The starting design was an 80-residue minibinder against a BLUF domain-containing protein from Acinetobacter. Every binding verdict came from a predicted interface: structures and outcomes alike were computed, not measured.

Target sequence: MESVRLLYVSKIKNIDSNLKKDLIKILDEAVDFNYRNDIRGVLYYGHGYFVQCLEGQKHTIDDLFYNKIVKDERHINCEILYYTQCENQFFSQWSMKFSPINQNISDFFMKYHLEEFNPYLLTAETVEKFVSVLAGEPEYDVQAYVS

Starting binder sequence: MSEEVKELIKELLEKSVEILKGFGVEITPEEVDKELRKLLPDDPLNDEEIVAAYLHAAVEFLGNQPLRVKALKKELEEAQ

Predicted structure:
Amino acid sequence: MESVRLLYVSKIKNIDSNLKKDLIKILDEAVDFNYRNDIRGVLYYGHGYFVQCLEGQKHTIDDLFYNKIVKDERHINCEILYYTQCENQFFSQWSMKFSPINQNISDFFMKYHLEEFNPYLLTAETVEKFVSVLAGEPEYDVQAYVS
Amino acid sequence: MSEEVKELIKELLEKSVEILKGFGVEITPEEVDKELRKLLPDDPLNDEEIVAAYLHAAVEFLGNQPLRVKALKKELEEAQ
Repeated sequence: MESVRLLYVSKIKNIDSNLKKDLIKILDEAVDFNYRNDIRGVLYYGHGYFVQCLEGQKHTIDDLFYNKIVKDERHINCEILYYTQCENQFFSQWSMKFSPINQNISDFFMKYHLEEFNPYLLTAETVEKFVSVLAGEPEYDVQAYVS
Repeated sequence: MSEEVKELIKELLEKSVEILKGFGVEITPEEVDKELRKLLPDDPLNDEEIVAAYLHAAVEFLGNQPLRVKALKKELEEAQ
């Protein structure tokens, strides 16, 4: 298998007025690079954390993660929570999502971890479902609306 | 909207123009802003939400441009 899907979490170092400029710099660095290297996925920022799922060729994803992402000074405590070989494309492109406007991602996580948004608490069971939410596939809740 | 948020959005629009130029798309910051505004939520947004919404819209818009350019080139080749 030459394609992989990797999810990592990390804690943002700099939660000050310059955070939005850091996000613009991430966009500037990543959009063209990920497109040119056939890297797909989503970077989610929320509640002082980054959560990113990356999809692409194994050597490309491994190189990006270990040589660039882990060494990035904008975050700390970078930890892989999910790494699998994949045959099917889950993401069509690379995108960015944010807690103020992509509330469904925060709501899903809080559904399973009720105290606070803390992505380090994702388990082997919940992380795979969370990857689907990051990809934009709805998790249908059919039981809630009988009335 | 605060002056800080206006400056961040301006920077984002300018970076978007640079990225699109690298994809072979010539566009002004004003035209980018018009396209991004189509992708913003309808609800009123505070300053933090506005910046996040613009960032999200920019990545969505920029990600679709290389595919649009490829599709347009294919159509032009087939029409000739």

The binder met the target through helices 1 and 3. In helix 1, L8, L12, K15 and F23 lay along a helical stretch of the target from K20 to Y35. In helix 3, A52, L55, H56 and V59 spanned that helix, the target strand from W94 to F98 and the loop that follows. Each step made one edit to the best design so far.

## Step 1: L8R

The complex bearing L8R was predicted to be far looser than the starting complex. In helix 1, L8 had rested against target K20, K21 and I24; with arginine, the binder could not be placed reliably. A positive charge probably suited neither the two lysines nor the nonpolar isoleucine. The edit was dropped.

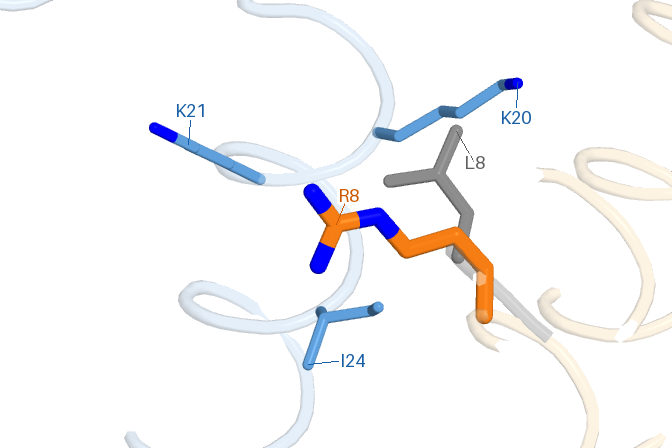
L8R beside target K20, K21 and I24, with the old side chain in gray, the new one in orange and target residues in blue. The close-ups each come from a single predicted structure, whose polar contacts are dashed; only those that persist from model to model count as bonds in the text.

## Step 2: H56D

When H56D was introduced, the predicted verdict was impaired binding. H56, in helix 3, had hydrogen-bonded to the backbone of target M96 and touched F98 and I101. The variant had no dependable bound arrangement, perhaps because the short, charged aspartate could replace neither interaction. Histidine stayed.

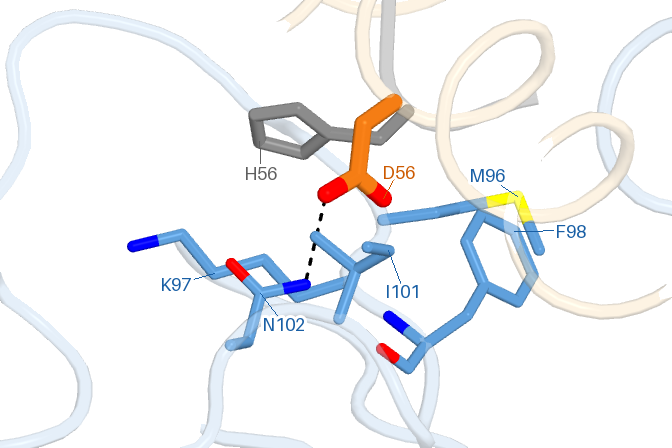
H56D with target M96, F98 and I101.

## Step 3: L55S

L55S was of interest because it greatly impaired modelled binding. In helix 3, L55 had nestled against target L23, I24 and F98, whereas the serine variant's position on the target was uncertain. A small polar residue presumably left this hydrophobic patch unfilled. Leucine was retained.

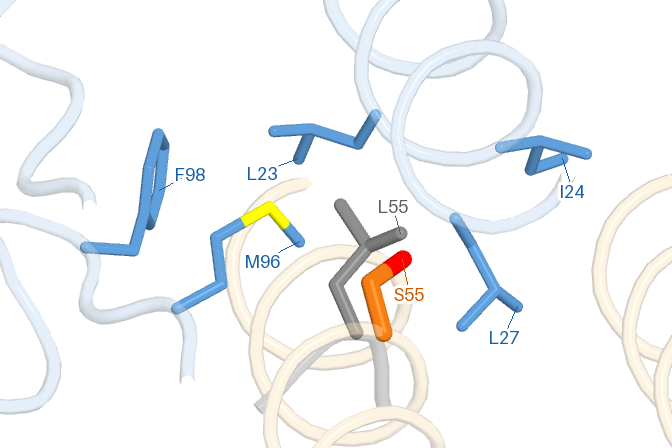
L55S among target L23, I24 and F98.

## Step 4: D43R

For D43R, the computed comparison with the starting design was strongly positive. The binder's loop residue D43 had made no lasting target contact, but arginine hydrogen-bonded to the backbone of target P100. Binder P41 and V59 gained contacts with target I101 and V31, respectively, while binder E48 and A52 lost theirs with the target loop. The long side chain plausibly helped by reaching a backbone carbonyl. D43R was carried forward.

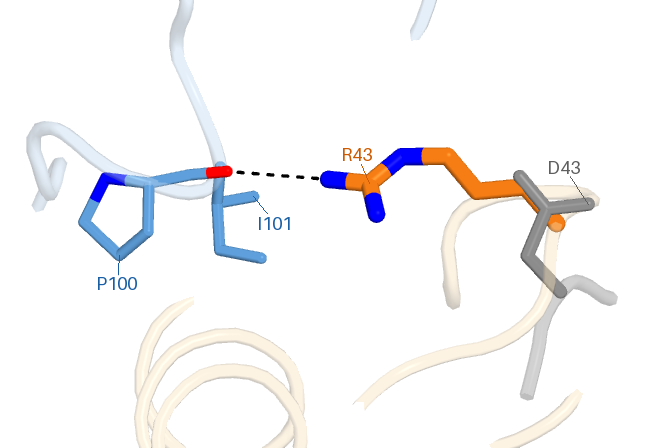
D43R near target P100 and I101.

## Step 5: N64P

N64P weakened predicted binding relative to the best design so far and was dropped. Both residues only grazed target Q93, so the contacts did not explain the loss. Proline lacks a backbone amide hydrogen and may have disturbed helix 3.

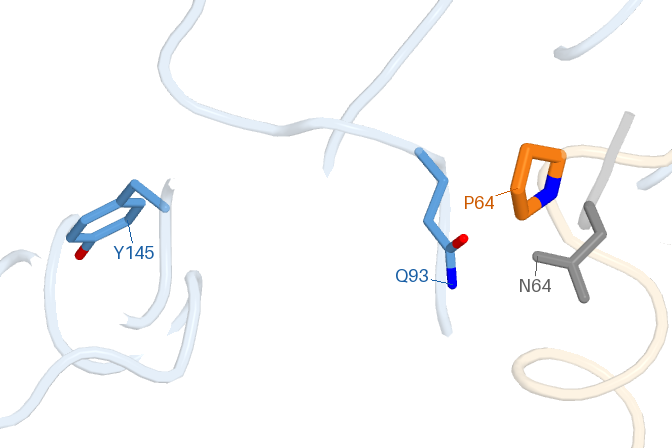
N64P with target Q93 and Y145.

## Step 6: A58L

The complex bearing A58L was expected to be much looser than that of the best design so far. In helix 3, leucine pressed against target L27, which alanine had only brushed. However, binder E11, L12 and V59 lost contact with target I24, L27 and V31, respectively, suggesting that the added bulk displaced its neighbours. Alanine stayed.

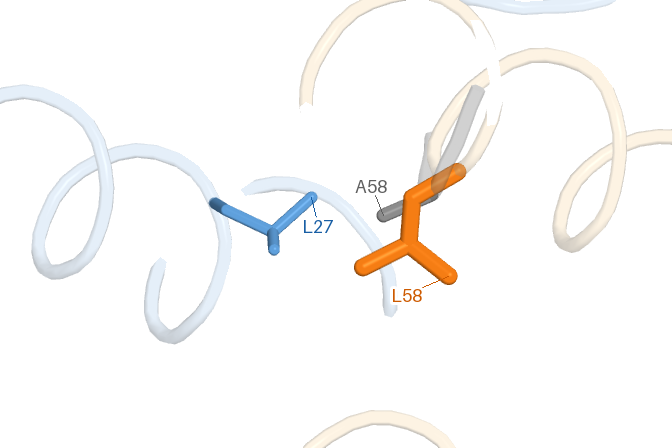
A58L next to target L27.

## Step 7: K15N

With K15N introduced, the computed verdict was weaker binding. In helix 1, K15 had lain against target D28 and formed a salt bridge with it. The shorter, neutral asparagine scarcely reached target I24 or D28, and the missing charge pair was the likely cost. The edit was dropped.

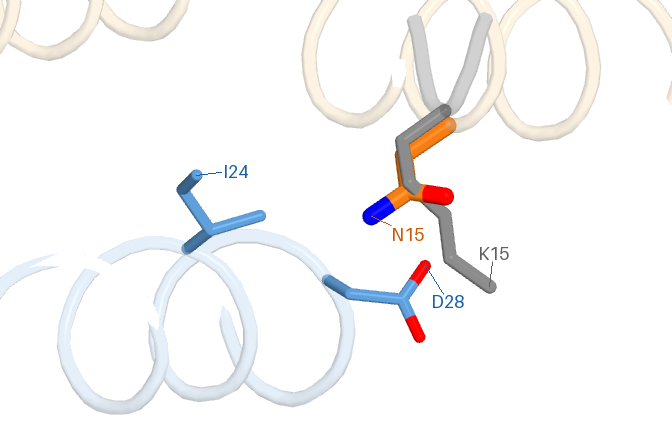
K15N with target I24 and D28.

## Step 8: L8F

L8F merited a look because it improved predicted binding. Phenylalanine kept the contacts with target K20 and I24, though not K21. Binder E4 gained a salt bridge to target K20 and binder E48 returned to target P100, while binder L12, L55 and H56 lost some packing. Unlike arginine, an uncharged ring probably suited the isoleucine and the lysine's hydrocarbon stem. L8F was carried forward with D43R.

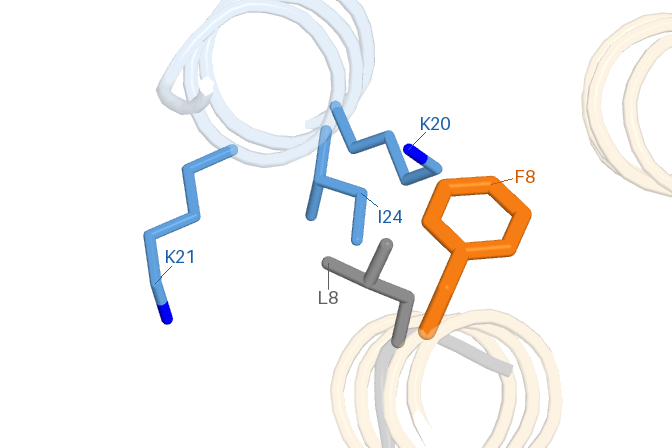
L8F beside target K20, K21 and I24.

## Step 9: K15Y

For K15Y, the computed outcome against the best design so far was strongly negative. Tyrosine touched target I24 and D28, as lysine had, but formed no salt bridge. Binder V59 also lost target V31, although binder H56 regained target F98. Packing apparently could not stand in for charge, and lysine stayed.

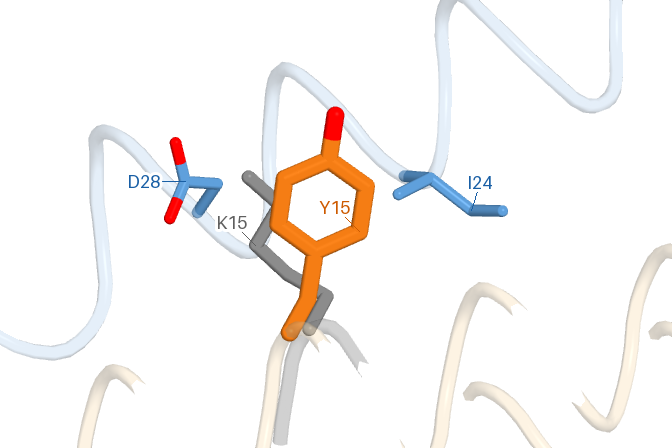
K15Y near target I24 and D28.

## Step 10: A52F

A52F left predicted binding about the same and was not adopted. In helix 3, the ring kept alanine's contacts with target F98 and P100 and exchanged I101 for L23 and Y45. Binder R43 and E60 gained hydrogen bonds, while binder E4, E48 and V59 lost packing. These shifts may have cancelled out.

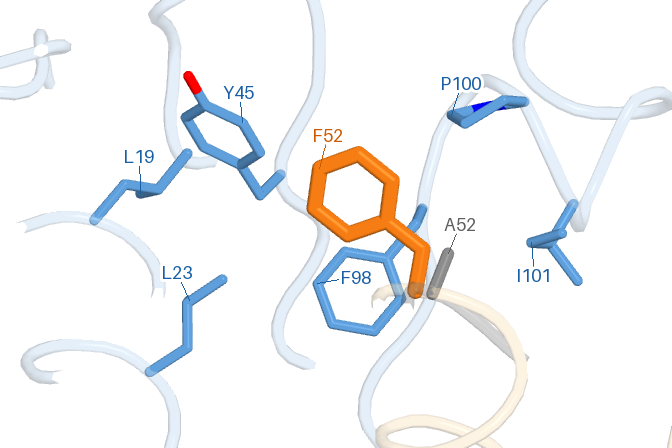
A52F among target L23, Y45, F98, P100 and I101.

## Step 11: P66I

The complex bearing P66I was predicted to be tighter than that of the best design so far. Both residues lay against target Y35. Binder I19 and F23 gained contacts with target D28 and Y35, and the backbone of binder G22 hydrogen-bonded to target R36, although binder F23 and V59 lost target V31. Removing proline may have relaxed helix 3 and let helix 1 settle. P66I was carried forward.

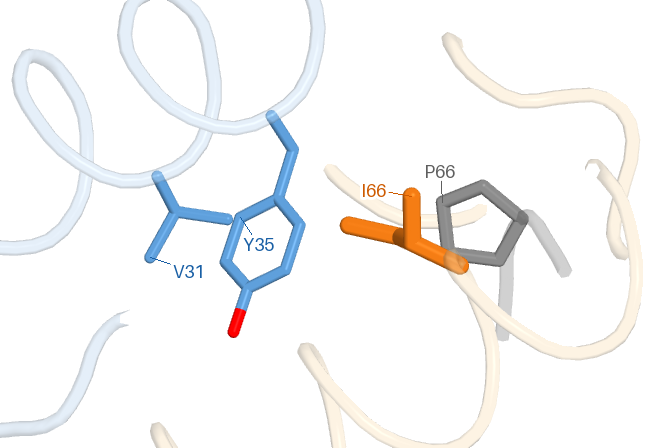
P66I with target V31 and Y35.

## Step 12: H56L

When H56L was introduced, the modelled result was impaired binding. Leucine still touched target F98 but lost histidine's hydrogen bond to the target M96 backbone, and binder E60 lost its bond to target S95. Together with H56D, this suggested a need for a side chain that could both pack and donate a hydrogen bond. Histidine was retained.

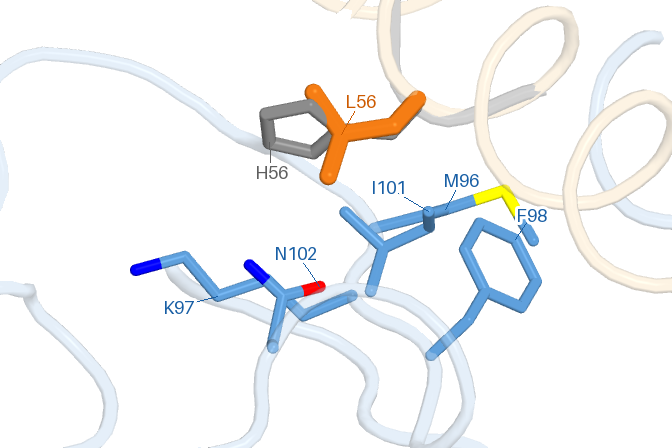
H56L beside target M96, K97 and F98.

## Step 13: K15F

K15F was of note because it weakened computed binding. The ring preserved the contacts with target I24 and D28 without the salt bridge. Binder V59 regained target V31, and binder E4 lost its packing against target K20. As with asparagine and tyrosine, the absent positive charge seemed responsible. The edit was dropped.

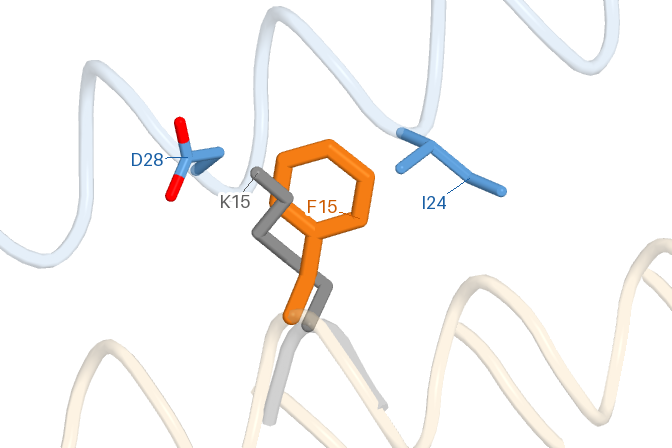
K15F with target I24 and D28.

## Step 14: L67M

For L67M, the computed comparison with the best design so far was flat. In helix 3, methionine kept leucine's contact with target Y35 and also reached Q93. The hydrogen bond to target Q93 passed from binder E60 to N64, apparently an even trade. Leucine stayed.

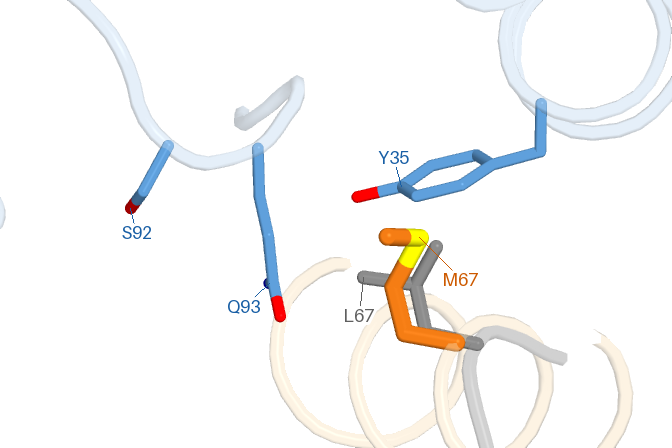
L67M near target Y35, S92 and Q93.

## Step 15: L62R

L62R weakened predicted binding and was dropped. In helix 3, L62 had touched target V31; arginine kept that contact, added target L27 and formed a salt bridge with target D28. Binder K15, however, lost its own bridge to that aspartate and its contact with target I24. The two positive side chains probably competed for one partner.

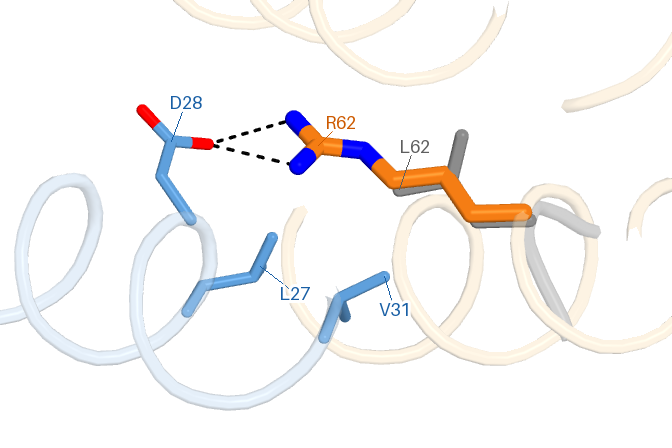
L62R with target L27, D28 and V31.

## Step 16: G22R

The complex bearing G22R was expected to be about as tight as that of the best design so far. In helix 1, arginine formed salt bridges with target D28 and D32. Glycine's backbone hydrogen bond to target R36 disappeared, as did the contact of binder F23 with target Y35, possibly offsetting the gain. Glycine stayed.

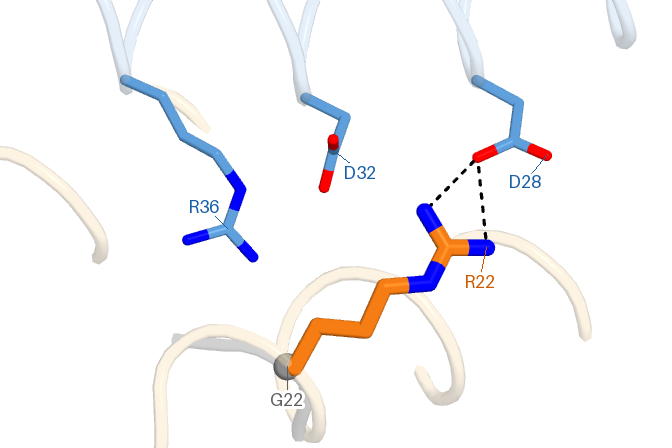
G22R beside target D28, D32 and R36.

## Step 17: L67E

With L67E introduced, the predicted verdict was essentially no change. Like methionine, glutamate kept target Y35 and added Q93, whose hydrogen bond again moved from binder E60 to N64. Binder F23 and H56 lost some packing. The position appeared tolerant even of charge, but the edit was not adopted.

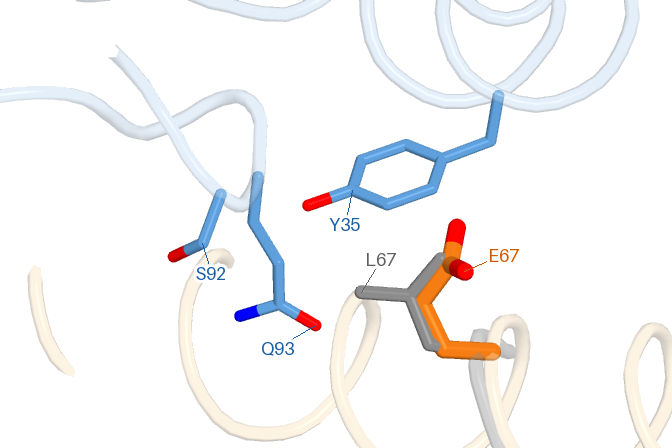
L67E with target Y35, S92 and Q93.

## Step 18: A53Y

A53Y was informative because it hardly moved predicted binding. In helix 3, tyrosine touched target I101 just as alanine had, while binder E49 and A52 lost target I101 and P100, respectively. The larger side chain seemed to find no further partner, and alanine was retained.

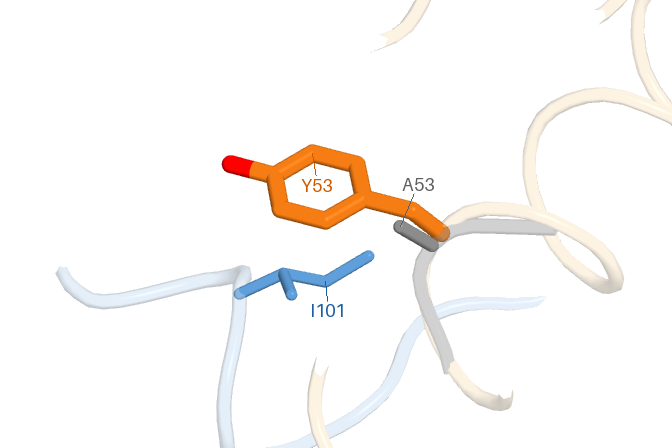
A53Y next to target I101.

## The best design and the target's preferences

The best design overall combined D43R, L8F and P66I. Its interface was modelled with confidence, and its predicted binding was far better than that of the start.

Final binder sequence: MSEEVKEFIKELLEKSVEILKGFGVEITPEEVDKELRKLLPDRPLNDEEIVAAYLHAAVEFLGNQILRVKALKKELEEAQ

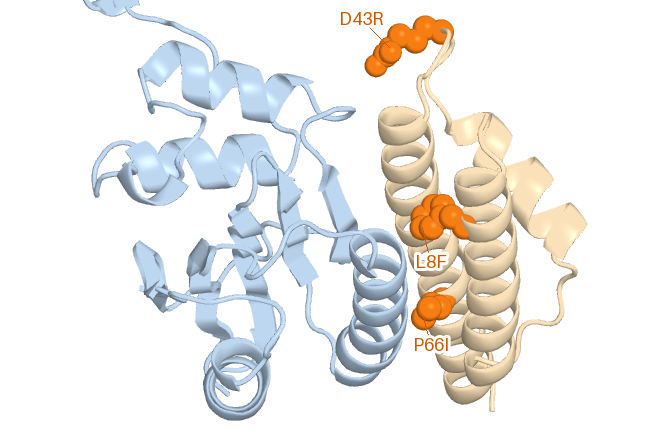
The whole final complex, with the target in pale blue, the binder in pale orange and the side chains that differ from the start as orange spheres.

The predictions favored hydrophobic side chains at binder positions 8 and 55: phenylalanine against target K20 and I24, and leucine against target L23 and F98. Around these they favored lysine at binder position 15, paired with target D28, and histidine at 56, hydrogen-bonded to the target M96 backbone. Isoleucine was preferred to proline at binder position 66, beside target Y35. Arginine was strongly preferred to aspartate at 43, although its bond to target P100 was absent from the final model, leaving the reason uncertain.

Binder positions 22, 52, 53 and 67 accepted the edits tried without predicted benefit, even where new contacts formed. The predictions favored avoiding arginine at position 8, a small polar residue at 55, added bulk at 58, proline at 64, and any edit that cost binder K15 its salt bridge, whether by replacing the lysine or by placing a competing arginine at 62.